Biochemist: How does a binder grip a patch of alanine, methionine and isoleucine when charged lysines and glutamates lie all around it? That is the problem at this site on a phage tail assembly protein from Pseudomonadota.

The target sequence is: MADPLSFTLKFPFKSASGDMISKLSIKRLKRKDISAARAATKNEDEMEEMLVAKLLGVTIEDLGEFDIADSKLATEVLREMADGGDLAAVLGRGAVAGVEDAAV

The starting minibinder, 93 residues long, is: SPRLTFRLRRGGRLVREVTFEPAEYPPERARRRPRRAMLRRLRRLAEEAGAETFVLPLYDFYRLYPFLRRYAGVDLDDIDGAEVRVPVERLRR

The two are predicted to dock like this:
Amino acid sequence: MADPLSFTLKFPFKSASGDMISKLSIKRLKRKDISAARAATKNEDEMEEMLVAKLLGVTIEDLGEFDIADSKLATEVLREMADGGDLAAVLGRGAVAGVEDAAV
Amino acid sequence: SPRLTFRLRRGGRLVREVTFEPAEYPPERARRRPRRAMLRRLRRLAEEAGAETFVLPLYDFYRLYPFLRRYAGVDLDDIDGAEVRVPVERLRR
Repeated sequence: MADPLSFTLKFPFKSASGDMISKLSIKRLKRKDISAARAATKNEDEMEEMLVAKLLGVTIEDLGEFDIADSKLATEVLREMADGGDLAAVLGRGAVAGVEDAAV
Repeated sequence: SPRLTFRLRRGGRLVREVTFEPAEYPPERARRRPRRAMLRRLRRLAEEAGAETFVLPLYDFYRLYPFLRRYAGVDLDDIDGAEVRVPVERLRR
């Protein structure tokens, strides 16, 4: 039994096209996505931006308007996805809410 | 700000390049749709040139053009290279 994966912004905002960005469907990336990004640029920041934009279904223009907390979480999702890890845990799904607050 | 260049192709051959300055495609507002207007102009120029496809770099697609998904039906799953290639007939009028 699998739930749809979604990315909920802590700080929703209005996109450049006028739509509200608050909850996004997550798409898993494939090798061809990595290959396309690497072919398109040698800049590692641009490669990451394209991959995050694809996995969240947003533009880099709108990604630039994410709150820094949401941007950090989006990067963590990309890295966890690349490792084959538990995306639900990164997103907080099914986990005890206070656990990460205690870790520092 | 970066300029935006579309390469218009017919039968795999470049037939025209169309470049827009950043001031020509500002963020859209409820009553103003400059990015839709830009795409209408692109369609007209493509038809004049007999172009079958238009092409843009992948980074520019992800950076600035969410409306290509909305107005030209570009599916993110169909992108498989360093460039986005779209049939001209997909541009909305």

Structural biologist: It has to cover nonpolar surface while leaving the charges with water or a partner. Every structure and verdict here comes from computation rather than measurement.

Biochemist: The first design changes binder Glu24 to Asp and Pro66 to Leu. Glu24, in a loop, has no steady target contact; Pro66, in the second helix, rests on target Thr59. Does it gain or lose affinity?

Structural biologist: It gains predicted affinity and becomes the incumbent, the design we build on. Asp24 makes no steady contact, Leu66 grazes target Ser17 and Thr59, and binder Arg63 and Leu64 loosen their hold on target Glu61. These contacts don't explain the gain, and neither change can take sole credit.

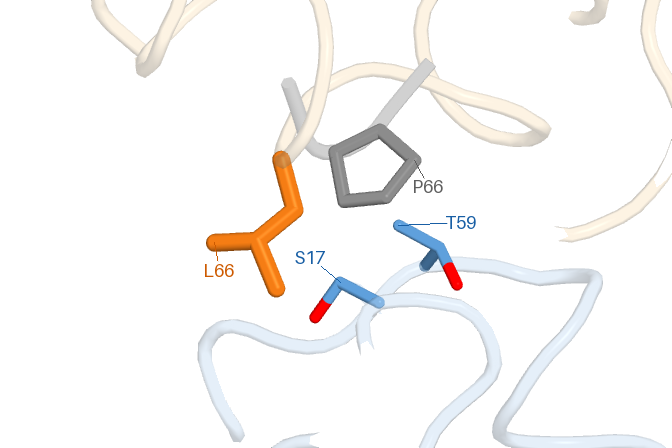
Pro66 to Leu beside target Ser17 and Thr59, with the old side chain gray, the new one orange and target residues blue. In every panel, a dashed line is a polar contact in that particular model; some don't hold up in repeat predictions, and the text doesn't count them.

Biochemist: Binder Arg63 brushes target Thr59, Ile60 and Glu61, and Leu66 has those light contacts. Does binding survive Arg63 to Lys with Leu66 to Pro?

Structural biologist: No, it is predicted to weaken sharply, with no reliable bound arrangement. The starting design accommodates Pro66, so losing arginine's branched, hydrogen-bonding tip may matter, but that change isn't tested alone.

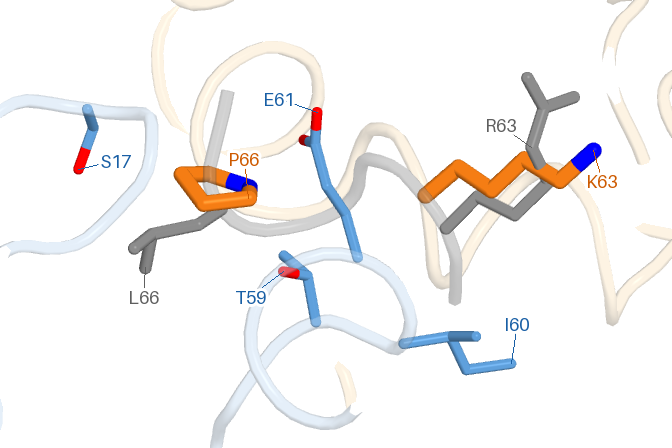
Leu66 to Pro and Arg63 to Lys, with target Ser17, Thr59, Ile60 and Glu61.

Biochemist: Leu58, in the binder's second helix, nestles against target Ala36, Ala40 and Met50. Does Leu58 to Phe make a poorer binder than the incumbent?

Structural biologist: Yes, a far poorer one in the prediction, and its placement is uncertain. Both side chains are hydrophobic, so I suspect shape: a rigid ring may not fit where leucine lies close to the target's helices.

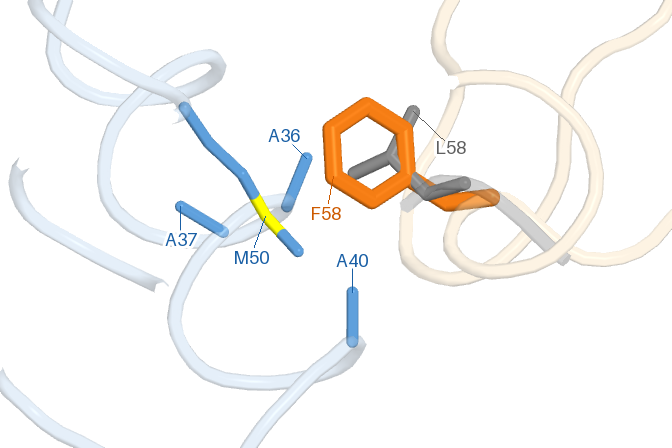
Leu58 to Phe, with target Ala36, Ala37, Ala40 and Met50.

Biochemist: Its neighbor Tyr59 lies against target Glu46, Met50 and Ile60 and hydrogen-bonds to Glu49. How does binding shift, if at all, with Tyr59 to Pro?

Structural biologist: Predicted binding shifts steeply downward, leaving no trustworthy complex. Proline lacks the aromatic ring and hydroxyl, and may also distort the helix.

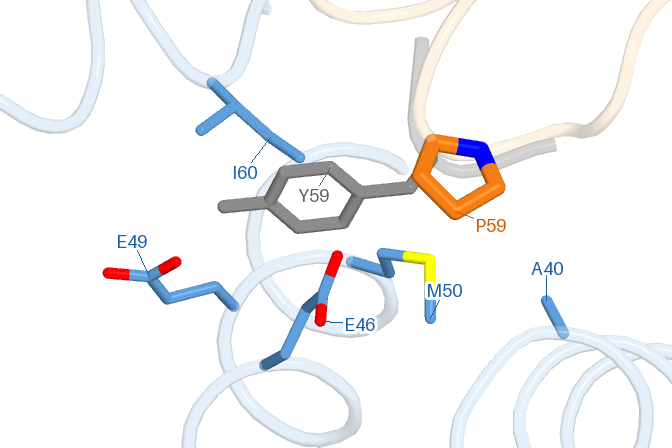
Tyr59 to Pro, with target Ala40, Glu46, Glu49, Met50 and Ile60.

Biochemist: Binder Ala82 sits in a loop against target Ala39 and Ala40, adjoining the patch Leu58 covers. Does Leu58 to Gly with Ala82 to Met improve or worsen binding?

Structural biologist: It greatly worsens computed binding, and the binder finds no definite position. Glycine probably leaves the patch bare and loosens the helix, while methionine could crowd the target's alanines.

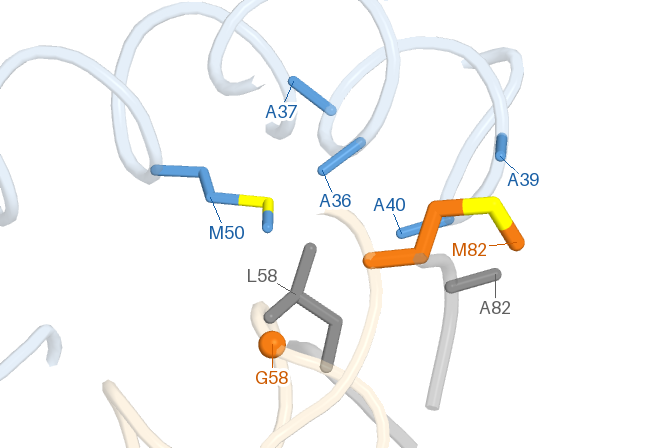
Leu58 to Gly and Ala82 to Met, with target Ala36, Ala37, Ala39, Ala40 and Met50.

Biochemist: Take Leu58 to Arg, Arg63 to Leu and Gly81 to Ser. Leu58 covers that nonpolar patch, Arg63 touches the target lightly, and loop residue Gly81 skims target Ala36. Is affinity gained or lost?

Structural biologist: Much is lost in the prediction, and the new contacts are unreliable. Burying a charge at binder position 58 is a plausible cost, though the three changes can't be separated.

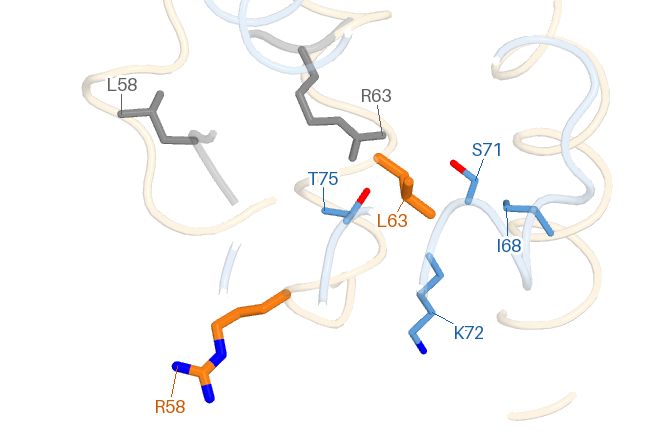
Leu58 to Arg and Arg63 to Leu, with the old binder overlaid on the new pose near target Ile68, Ser71, Lys72 and Thr75.

Biochemist: The second helix carries other tyrosines besides Tyr59. Tyr62 meets target Met50, Ala53, Lys54 and Ile60, with a backbone hydrogen bond to Ile60. Tyr65 covers target Gly57, Val58 and Thr59, hydrogen-bonding to the first two's backbones. Does binding survive Tyr59 to Ala, Tyr62 to Asn and Tyr65 to Phe?

Structural biologist: No, modelled binding weakens severely, with no dependable docking. Removing two rings from around target Met50 and Ile60 seems the likeliest cause, but this tells us little about any one change.

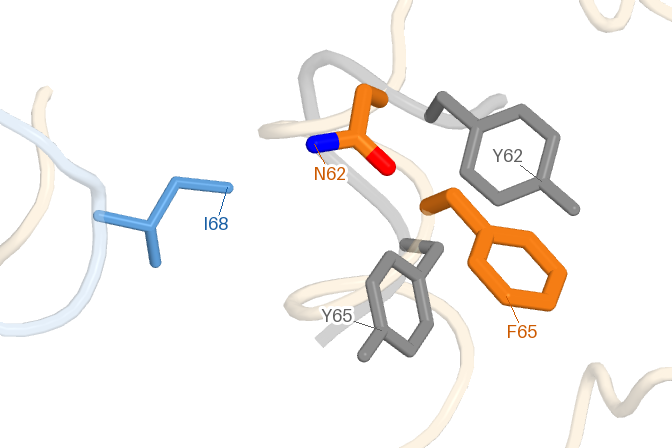
Tyr62 to Asn and Tyr65 to Phe, with the old binder overlaid on the new pose near target Ile68.

Biochemist: Consider just the pair sharing target Met50 and Ile60. Does Tyr59 to His with Tyr62 to Val give a poorer binder?

Structural biologist: Yes, it is expected to be much poorer, and its position is unresolved. Histidine is smaller and more polar, while valine is short and ill suited to helices, so together they probably can't cover the same surface.

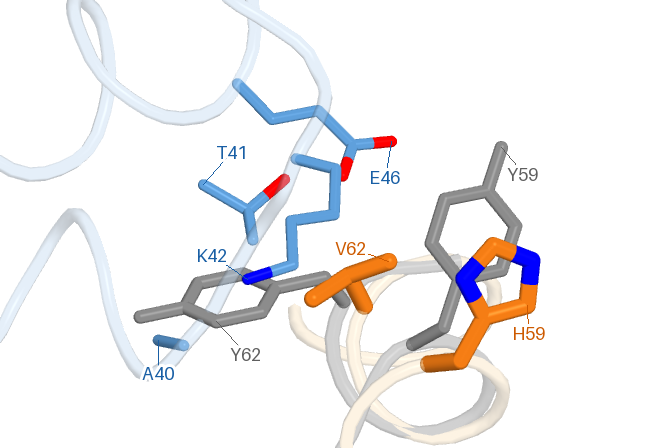
Tyr62 to Val and Tyr59 to His, with the old binder overlaid on the new pose near target Ala40, Thr41, Lys42 and Glu46.

Biochemist: Binder loop residue Tyr25 has no steady contact, Tyr62 reaches target Ala53 among others, and Gly81 skims target Ala36. How does binding shift with Tyr25 to Phe, Tyr62 to Phe and Gly81 to Asp?

Structural biologist: Far downward, by prediction. Phe25 stays uninvolved, Phe62 keeps its contacts except target Ala53, and Asp81 still skims target Ala36. Such small differences hardly explain the drop; the missing hydroxyls or a carboxylate near nonpolar surface might contribute.

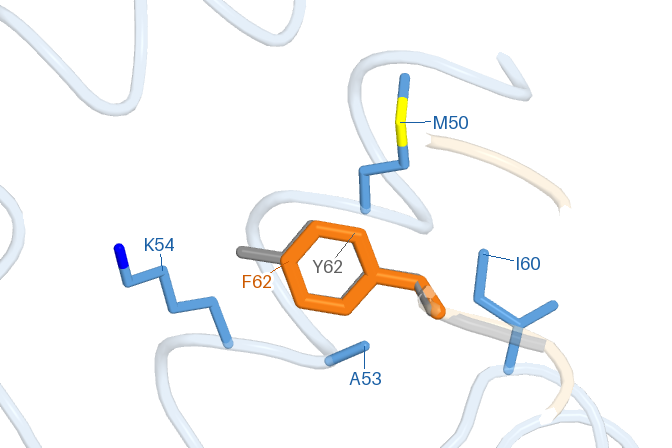
Tyr62 to Phe, with target Met50, Ala53, Lys54 and Ile60.

Biochemist: Arg35, in the binder's first helix, forms a salt bridge with target Glu61. Does Arg35 to Phe improve or worsen binding?

Structural biologist: It worsens predicted binding. Phe35 finds no steady partner, and binder Pro27 and Glu28 let go of target Ala16. Binder Arg32 gains a hydrogen bond to the backbone of target Ser17, apparently too little to replace the charge pair and loop contacts.

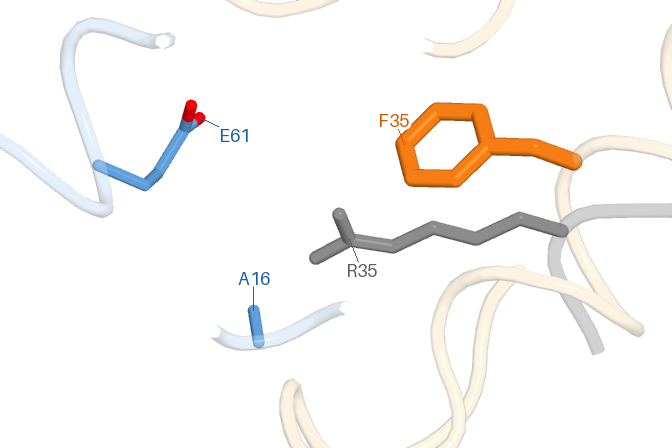
Arg35 to Phe, with target Ala16 and Glu61.

Biochemist: In that loop of the incumbent, Pro27 leans on target Ala16 and Glu28 hydrogen-bonds to it, backbone to backbone. Does Pro27 to Phe with Glu28 to Arg gain or lose affinity?

Structural biologist: It loses computed affinity. Phe27 only grazes target Glu61, and Arg28 holds nothing steadily. Proline's rigidity may help present the loop to target Ala16, though either change could be responsible.

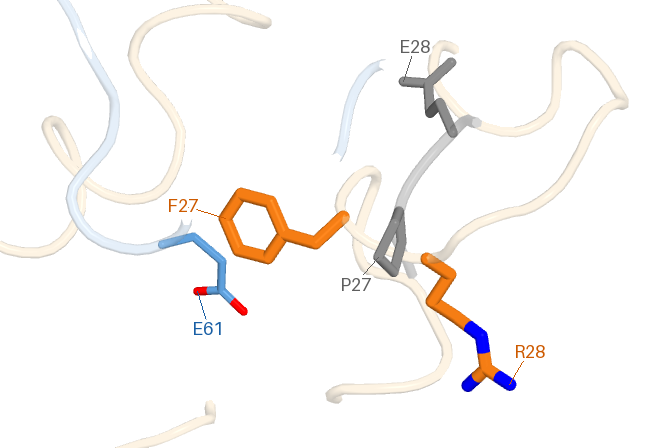
Glu28 to Arg and Pro27 to Phe, with the old binder overlaid on the new pose near target Glu61.

Biochemist: Binder Glu28, Tyr62 and Tyr65 all hydrogen-bond to target backbone, and both rings lie against the target. Does binding survive Glu28 to Ile, Tyr62 to Phe and Tyr65 to Lys intact?

Structural biologist: No, it is predicted to weaken greatly, without a credible bound structure. Lysine may be a poor substitute for a flat ring. Both designs containing Phe62 fare badly, but neither isolates it.

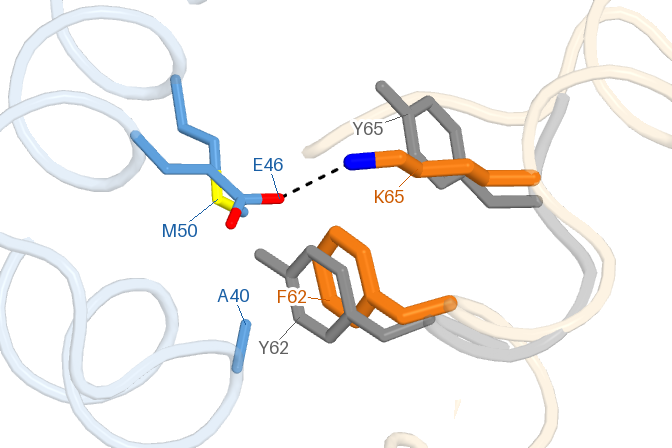
Tyr62 to Phe and Tyr65 to Lys, with the old binder overlaid on the new pose near target Ala40, Glu46 and Met50.

Biochemist: Now Arg35 to Trp, Leu64 to Pro and Gly81 to Pro. Arg35 pairs with target Glu61, Leu64 brushes target Thr59 and Glu61, and Gly81 skims target Ala36. Is this a poorer binder?

Structural biologist: Yes, far poorer as modelled, and it can't be placed with confidence. Tryptophan cannot form the salt bridge, and the prolines could strain the second helix and the loop.

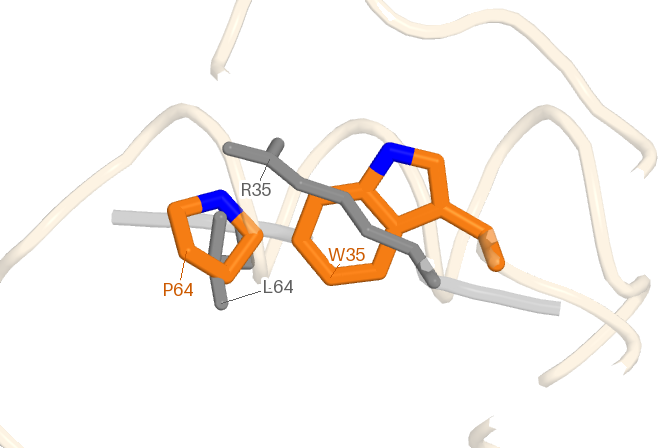
Leu64 to Pro and Arg35 to Trp, with the old binder overlaid on the new pose and no target residue close enough to draw.

Biochemist: Gly11 lies in a binder loop with no lasting target contact. How does binding shift with Gly11 to Ala?

Structural biologist: It shifts upward in the prediction, making this the incumbent. Ala11 has no lasting contact either, so the interface offers no explanation. Alanine might steady the loop by restricting its backbone.

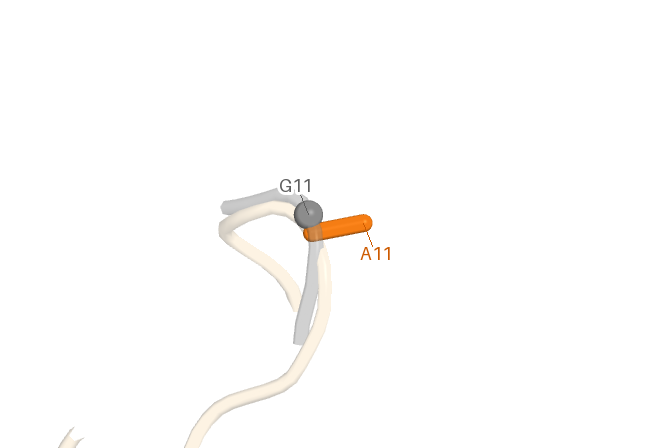
Gly11 to Ala, with no target residue close enough to draw.

Biochemist: Ser1, at the binder's amino terminus, also lacks a steady target partner. Does Ser1 to Gly improve or worsen binding?

Structural biologist: It worsens modelled binding, so serine stays. Gly1 is equally unengaged, and the contacts don't account for the result.

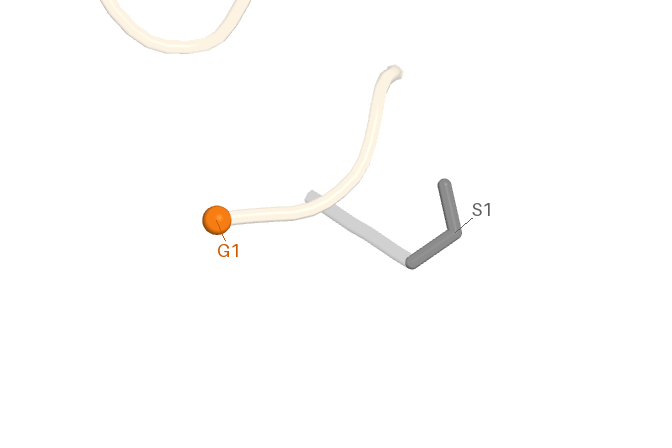
Ser1 to Gly, with the old binder overlaid on the new pose and no target residue close enough to draw.

Biochemist: Binder loop residue Leu76 rests against target Lys54 and hydrogen-bonds to it through its own backbone. Does Leu76 to Asp gain or lose affinity?

Structural biologist: It loses a great deal of predicted affinity. Asp76 forms a salt bridge with target Lys54, but binder Asp77 loses its bridge to target Lys27. Leucine probably shelters the lysine's hydrocarbon stem, which an exposed charge pair may not make up for.

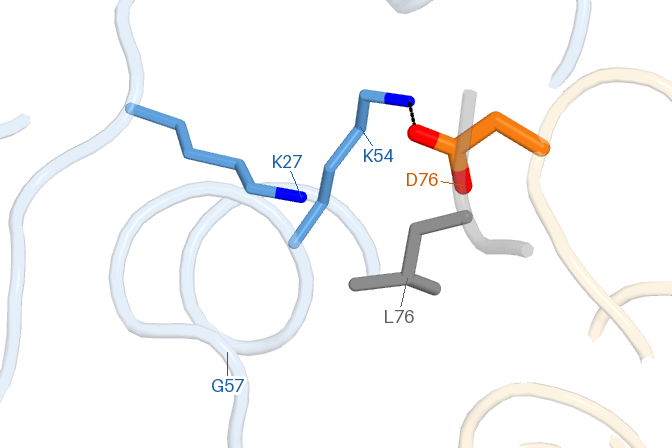
Leu76 to Asp, with target Lys27, Lys54 and Gly57.

Biochemist: Take Tyr65 to Phe, Phe67 to Glu and Asp80 to Met. Tyr65 covers and hydrogen-bonds to the target loop around Val58, Phe67 in the same helix touches target Ser17, and loop residue Asp80 grazes target Ala36. Does binding survive intact?

Structural biologist: Yes, and it is predicted to improve, so this becomes the incumbent. Phe65 still covers target Gly57, Val58 and Thr59 without the hydrogen bonds, suggesting the ring suffices here. Glu67 and Met80 make no steady contact. Binder Arg63 settles against target Glu61, while binder Glu28 and Arg70 lose their links to target Ala16 and Asp19, respectively. The gain can't be assigned to one change.

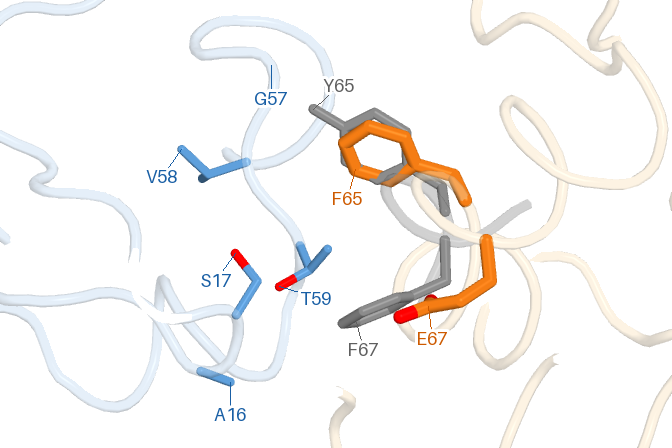
Tyr65 to Phe and Phe67 to Glu, with target Ala16, Ser17, Gly57, Val58 and Thr59.

Biochemist: Which design is best overall?

Structural biologist: That one, with a confidently modelled interface and far better predicted binding than the start. It carries Gly11 to Ala, Glu24 to Asp, Tyr65 to Phe, Pro66 to Leu, Phe67 to Glu and Asp80 to Met.

Its sequence is: SPRLTFRLRRAGRLVREVTFEPADYPPERARRRPRRAMLRRLRRLAEEAGAETFVLPLYDFYRLFLELRRYAGVDLDDIMGAEVRVPVERLRR

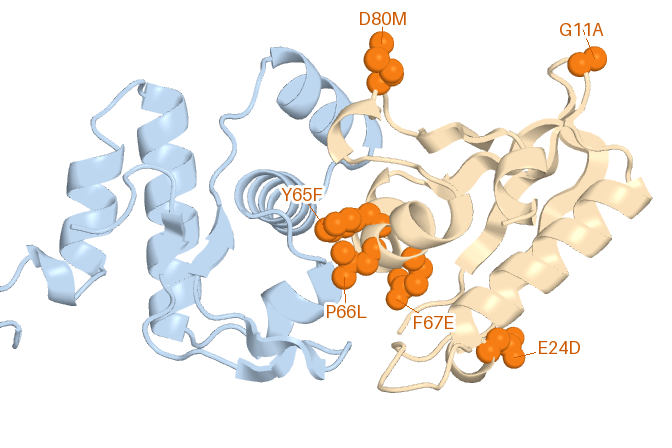
The final complex, with the target pale blue, the binder pale orange and side chains that differ from the start as orange spheres.

Biochemist: So what does this target want from a binder?

Structural biologist: The predictions favor a helix presenting Leu58, Tyr59 and Tyr62 around target Met50. Position 58 appears to need a medium-sized aliphatic side chain, and 59 and 62 do best as tyrosines, though 62 is never changed alone. At binder position 65, an aromatic ring suits the target loop even without a hydroxyl.

Around that core, they favor a positive charge at binder position 35 for target Glu61 and a nonpolar side chain at 76 along target Lys54. Binder Pro27 on target Ala16, Asp77 paired with target Lys27, and the small Ala82 against the target's alanines may add support. They disfavor a ring, a charge or a gap at 58, prolines replacing Tyr59 or Leu64, and trading packing for a salt bridge at 76, although several of those warnings rest on combined changes.